# Redesigning a minibinder against an archaeal amidohydrolase-related protein

The target was an amidohydrolase-related domain-containing protein from unclassified Archaea.

Target sequence: MKAFKVRLGYVKASAESPVFNSVYDYAESEGLPVLFHTGDTASSNGDLVLSHPLTLDRLANKREELVMILCHFGSPWFEDVAELIYKHPNVYTDISGLITGGGYAEKFAEWLAKKICEAIYYAGGAEKVIFGTDYPVTTHAETFALVKRLEIDERDKEKILWRNAERVFGL

Starting binder sequence: MSEKTSDELFDRAEEVLERLDSVDPEDLLEVIPELKDGDIRLFAIGANSVTKDPDGDEIVVEEEVVAVAFVVS

Predicted structure:
């Protein structure tokens, strides 16, 4: 199974840079998703502006056949991702890399689950939200527990856990 | 599907996925095909990570596992 992963804030390039055109052209022609790191950068070398979810709006407009996955729900910019997946048929997000264990993790997980649920309400459903971990950054157990915490119906949890990925990756 | 039946499916899926948490990341592609539980099957999503050469403008592509998906069939 194949995809591309692009980390614009670490590459230090605009989403629309011509340097990526061969990647985008190939991904479109082969039906391969392109995953983009969005949101917080762990290193002082990461560029937050190039990692902000809205940096991908113009690319999504120009390349309507490009399947784009904005990783990490654009954390902490959940609302901005919600708008992008609502606006663009070709834009998805995932829940990877969002939760880690430890003493403060329970309150953080509670806060995170609320933000994700609010985003899902805005977007009109869970059809665009994909299970992922970015393992070993987060574990599969932790990420599954996050989905169980979401106050959404069971069918929406099934979409997040496997149905959306099945559709998007052609499994 | 009843609430109790969905809970059982989720518990089974969780148990299968948790087994990955003890696997070294570089071994995921070899381990994932061996993990299954009846109608639950795992898939590795491999990606070509696109970076730039630190000293140039060339795109460098490196294979990695970026996601694990599962399907209930």
């Amino acid at each position: 199974m194949k995809a591309f992963k692009v980390r614009l804030g670490y590459v230090k390039a605009s989403a629309e840079s011509p340097v990526f055109n061969s990647v985008y052209d190939y991904a479109e022609s082969e039906g391969l998703p392109v995953l983009f790191h969005t949101g917080d950068t762990a290193s002082s070398n990461g560029d937050l502006v190039l990692s902000h979810p809205l940096t991908l709006d113009r690319l999504a407009n120009k390349r309507e056949e490009l399947v784009m996955i904005l990783c990490h729900f654009g954390s902490p910019w959940f609302e901005d991702v919600a708008e992008l997946i609502y606006k663009h048929p070709n834009v998805y997000t995932d829940i990877s890399g969002l939760i880690t264990g430890g003493g403060y993790a329970e309150k953080f997980a509670e806060w995170l689950a609320k933000k994700i649920c609010e985003a899902i309400y805005y977007a009109g459903g869970a059809e665009k939200v994909i299970f992922g971990t970015d393992y070993p950054v987060t574990t599969h157990a932790e990420t599954f527990a996050l989905v169980k915490r979401l106050e959404i119906d069971e069918r929406d949890k099934e979409k997040i856990l496997w149905r959306n990925a099945e559709r998007v990756f052609g499994l | 599907m009843s609430e109790k039946t969905s809970d059982e499916l989720f518990d089974r899926a969780e148990e299968v996925l948790e087994r990955l948490d003890s696997v070294d990341p570089e071994d995921l592609l070899e381990v994932i095909p061996e993990l299954k539980d009846g109608d639950i099957r795992l898939f590795a999503i491999g990606a070509n990570s696109v970076t730039k050469d630190p000293d140039g403008d060339e795109i460098v592509v490196e294979e990695e596992v970026v996601a694990v998906a599962f399907v209930v069939s």

All structures and binding effects described here were computed, and none was measured experimentally.

## Round 1: L28A

Leu28, in the binder's second helix, rested against target Tyr135 and was shortened to alanine. The variant was expected to bind far more weakly than the starting binder, which remained the working design. No reliable bound arrangement emerged, suggesting that a methyl group could not replace leucine's hydrophobic contact with the tyrosine.

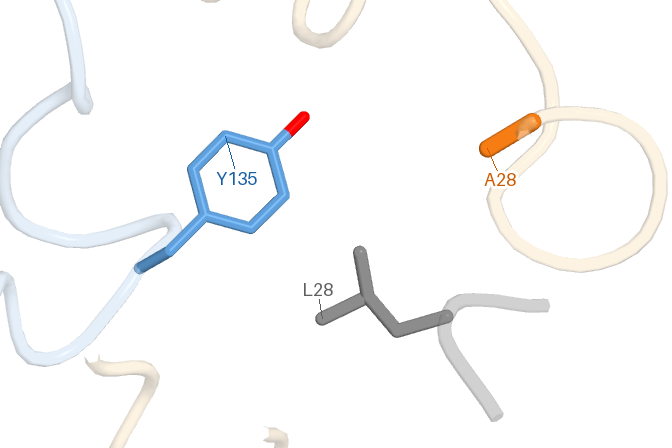
L28A laid onto the earlier pose near target Tyr135, with the old side chain gray, the new one orange and the target residue blue. These views use one predicted model apiece and draw its polar contacts as dashes; only those that persist from model to model count as bonds in the text.

## Round 2: D21Y

Tyrosine replaced Asp21 in the binder's first helix. The aspartate lay against target Thr139 and His140, hydrogen-bonding to His140 and to the backbones of His140 and Ala141, while its own backbone bonded to Tyr135.

Set against the working design, the variant's predicted binding was far inferior, and the swap was dropped. The binder could not be placed with confidence. A bulky ring probably could not reproduce the short carboxylate's hydrogen bonds at the start of a target helix.

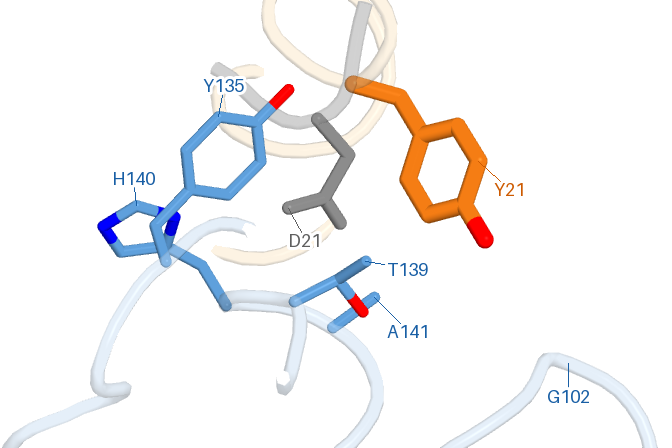
D21Y with target Gly102, Tyr135, Thr139, His140 and Ala141.

## Round 3: L20W

Neighboring binder Leu20, which touched target His140 and bonded through its backbone to Tyr135, became tryptophan. With the working design as the baseline, L20W sharply lowered predicted affinity and was discarded. The modeled complex was too uncertain to interpret, though the indole may have been too large for this site.

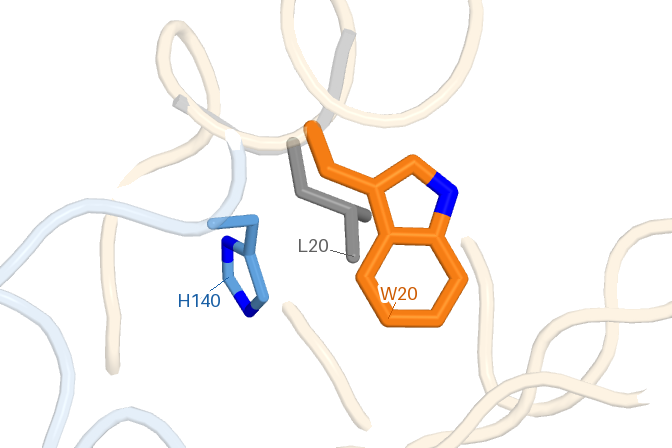
L20W beside target His140.

## Round 4: M1L

The binder's terminal Met1, which only grazed target Glu158, became leucine. Modeled target engagement was comparable to the working design's, so methionine stayed. Leucine likewise just brushed Glu158, while binder Lys52 gained contact with target Val19. This terminal side chain probably contributed little either way.

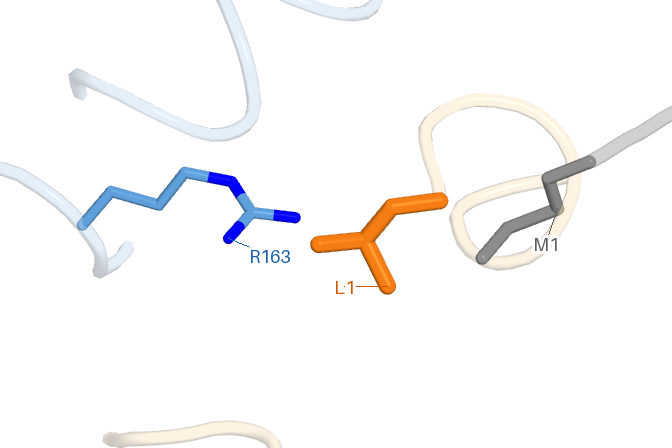
M1L near target Arg163, with the old binder laid onto the new pose.

## Round 5: L28V

Binder Leu28, the partner of target Tyr135, was next changed to valine. The predicted effect on binding was strongly negative, and leucine was retained. As with alanine, no dependable complex emerged. Hydrophobic character alone was apparently insufficient, perhaps because reaching the tyrosine required leucine's length.

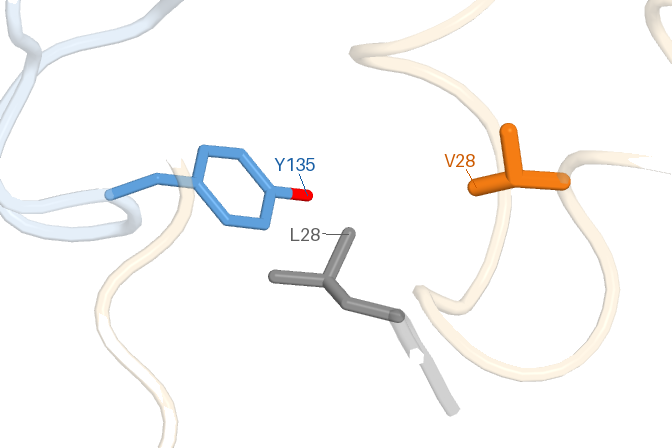
L28V laid onto the earlier pose beside target Tyr135.

## Round 6: D21S

Serine replaced binder Asp21 in its hydrogen-bond network with target His140 and Ala141. Binding was expected to be much weaker than the working design's, and the swap was set aside. The binder's placement again became uncertain. Since small and large replacements both fared badly, the carboxylate's charge and geometry probably mattered: aspartate is well suited to capping the exposed backbone amides where a helix begins.

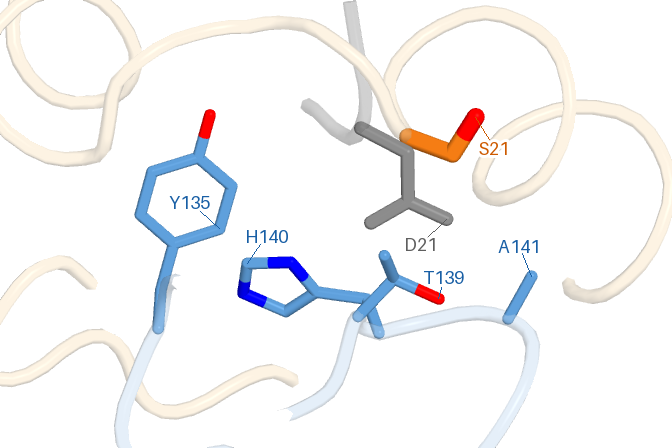
D21S with target Tyr135, Thr139, His140 and Ala141.

## Round 7: A69Q

Ala69, on the binder's second strand, scarcely reached target Ala165 and Leu171 and was lengthened to glutamine. Compared with the working design, the variant had superior predicted binding, and A69Q was carried forward.

Gln69 settled against target Ala165, Phe169 and Leu171 and hydrogen-bonded to the backbone of Phe131. It probably helped by filling unused space with its methylene groups while its amide reached a polar partner. Elsewhere, binder Ser49 lost its hydrogen bond to target Arg7, and binder Val50 lost contact with target Phe4.

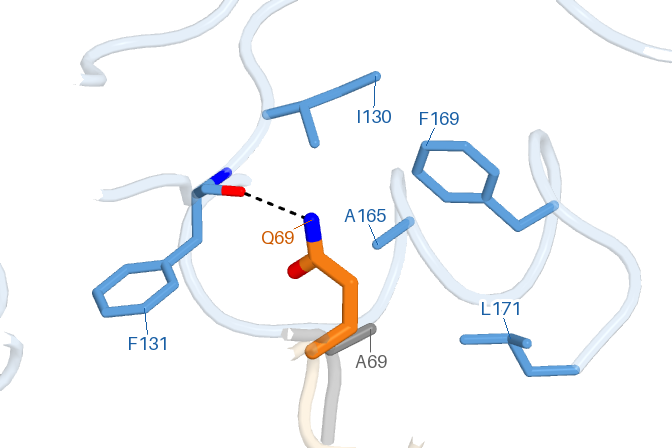
A69Q with target Ile130, Phe131, Ala165, Phe169 and Leu171.

## Round 8: S49I

Ser49, on the binder's first strand, now only skimmed target Lys5 and Arg7 and was changed to isoleucine. The swap kept predicted affinity near the new working design's baseline and was not adopted. Ile49 leaned on target Lys5 and binder Phe70 reached target Phe144, but binder Val66 parted from target Leu35. These changes may have offset one another.

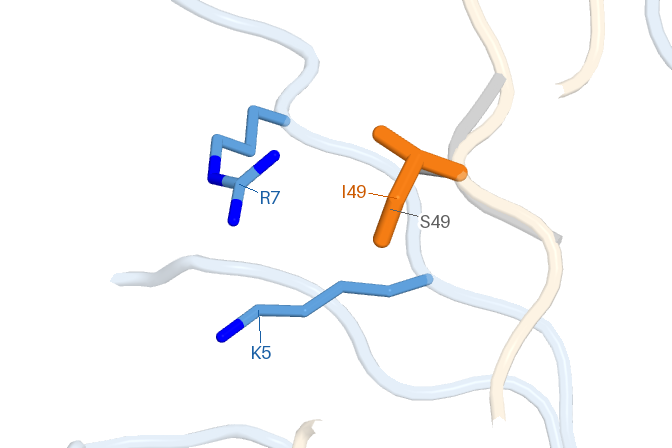
S49I with target Lys5 and Arg7.

## Round 9: S49D

The same binder serine, at the fringe of target Lys5 and Arg7, became aspartate. Computed engagement roughly matched the working design's, so serine stayed. Asp49 formed a salt bridge with Arg7, but binder Glu64 lost its own, suggesting that the arginine merely changed partners. Binder Val50 also regained target Phe4, while binder Val66 lost target Leu35.

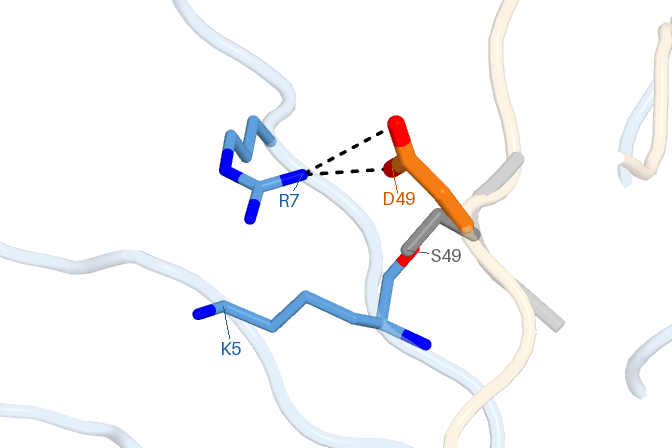
S49D with target Lys5 and Arg7.

## Round 10: A44F

Phenylalanine replaced first-strand binder Ala44, which made only glancing contact with target Met1. The modeled effect on binding was strongly negative, and the swap was rejected.

Phe44 found no consistent target partner. Binder Leu9 lost contact with target Trp162, although binder Ser49 regained its bond to target Arg7. These changes did not explain so large a drop, but the ring may have disturbed the binder's own packing.

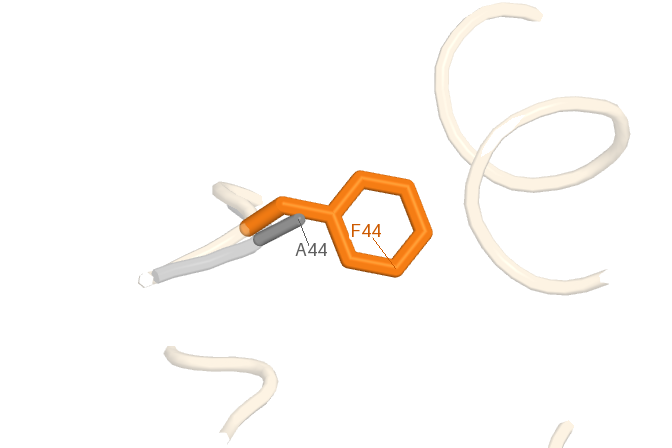
A44F, with no target residue close enough to be drawn.

## Round 11: L20V

Binder Leu20, still lying against target His140, was shortened to valine. Binding was expected to be on par with that of the working design, which kept leucine. Val20 preserved the His140 contact, and binder Val68 also reached that histidine. This site apparently tolerated a smaller aliphatic side chain.

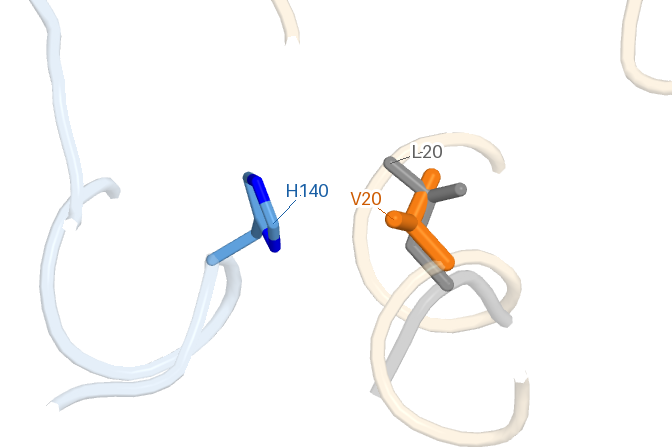
L20V beside target His140.

## Round 12: A47P

Proline replaced first-strand binder Ala47, which sat against target Ala3 and Phe4. Set beside the working design, the variant showed inferior predicted binding and was dropped.

Pro47 kept those contacts and added target Lys5, while binder Ser49 and Val50 regained target Arg7 and Phe4, respectively. However, binder Gly46 lost its backbone hydrogen bond with target Ala3, and binder Val66 lost target Leu35. Proline's constrained backbone probably distorted the pairing of the binder and target strands.

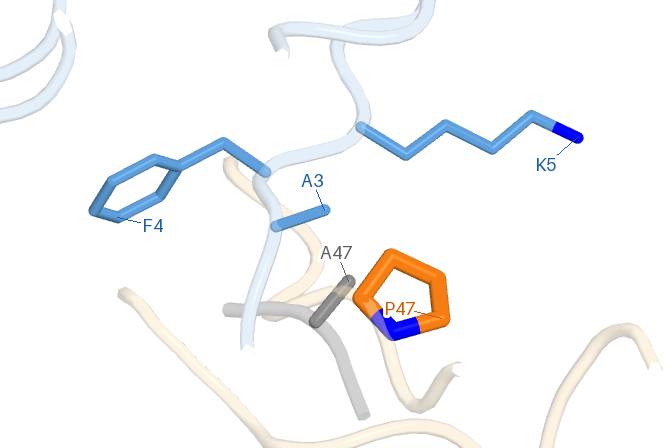
A47P with target Ala3, Phe4 and Lys5.

## Round 13: F10P

Phe10, in the binder's first helix, nestled among target Phe144, Lys157, Glu158, Leu161 and Trp162 before being changed to proline. Relative to the working design, F10P lowered predicted affinity and was not kept.

Pro10 only grazed Phe144, and binder Leu9 and Gln69 lost target Trp162 and Phe169, respectively. Removing the aromatic ring probably left the pocket empty, and proline may also have strained the helix.

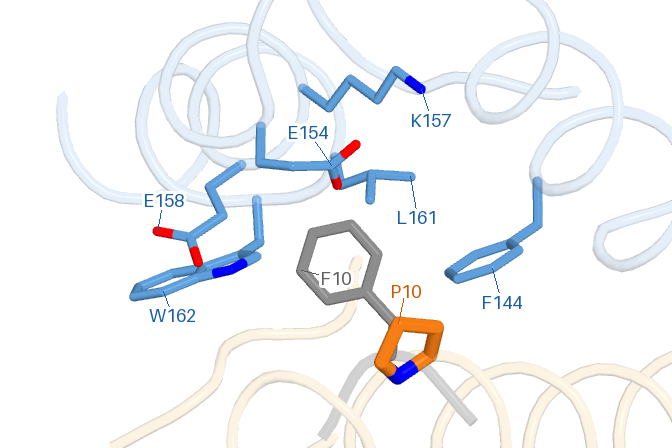
F10P with target Phe144, Glu154, Lys157, Glu158, Leu161 and Trp162.

## Round 14: L20Q

Glutamine took the place of binder Leu20 against target His140. Modeled engagement was greatly reduced relative to the working design, so leucine stayed. No trustworthy placement was obtained. Together with the tryptophan and valine results, this suggested a need for a nonpolar side chain of modest size.

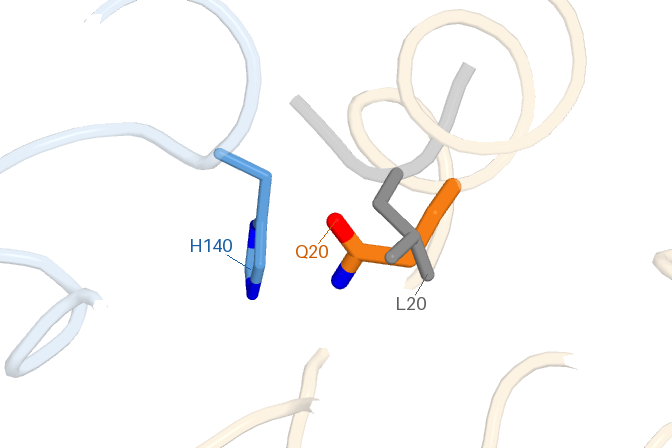
L20Q beside target His140.

## Round 15: A47V

Binder Ala47, in contact with target Ala3 and Phe4, was this time changed to valine. The predicted effect on binding was positive, and A47V joined A69Q in the working design.

Val47 itself only brushed target Ala3 and Lys5. Binder Val50 and Lys52 gained target Phe4 and Val19, respectively, while binder Leu9 and Val66 lost target Trp162 and Leu35. The contacts alone offered no clear explanation. Valine favors strand conformations, unlike proline, and may have steadied the paired strand.

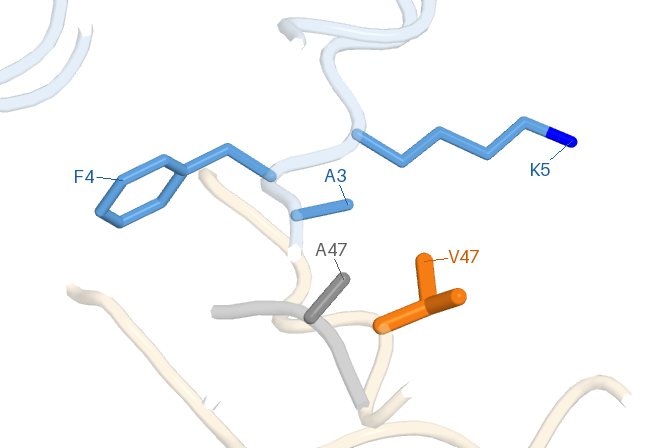
A47V with target Ala3, Phe4 and Lys5.

## Round 16: V72F

Val72, on the binder's second strand, rested on target Trp162 and was enlarged to phenylalanine. Binding was expected to be far weaker than the working design's, and valine was retained. Phe72 still touched Trp162, and binder Ile59 gained target Phe20, so the contacts did not account for the drop. Crowding by the larger ring was one possibility.

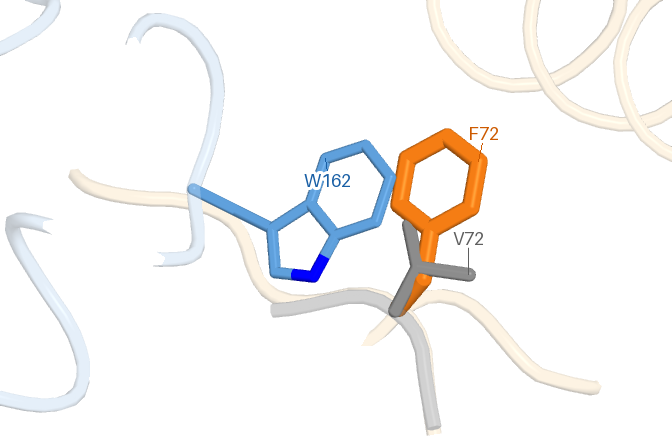
V72F beside target Trp162.

## The resulting design

The best design carried A47V and A69Q. Its interface was modeled with confidence, and its predicted binding was far better than the starting binder's.

Final sequence: MSEKTSDELFDRAEEVLERLDSVDPEDLLEVIPELKDGDIRLFAIGVNSVTKDPDGDEIVVEEEVVAVQFVVS

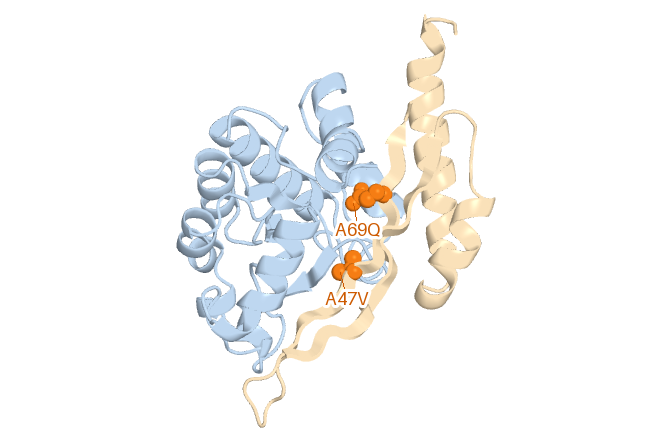
The final complex, with the target pale blue, the binder pale orange and the A47V and A69Q side chains as orange spheres.

## What the predictions favored

On the binder's helices, the predictions favored aromatic Phe10 in the pocket around target Phe144 and Trp162, and Asp21 for hydrogen bonds at target His140 and Ala141. They also favored leucine or valine at binder position 20 and the full reach of Leu28 toward target Tyr135.

On the binder's strands, they favored intact backbone pairing with target Ala3 and Lys5, valine at position 47, and a glutamine at 69 reaching the backbone of target Phe131. Binder positions 1 and 49 were indifferent to the swaps tried.

The binder changes to avoid were shortening Leu28, giving up the Asp21 carboxylate, placing tryptophan or glutamine at 20, introducing proline at 10 or 47, and enlarging 44 or 72 to phenylalanine.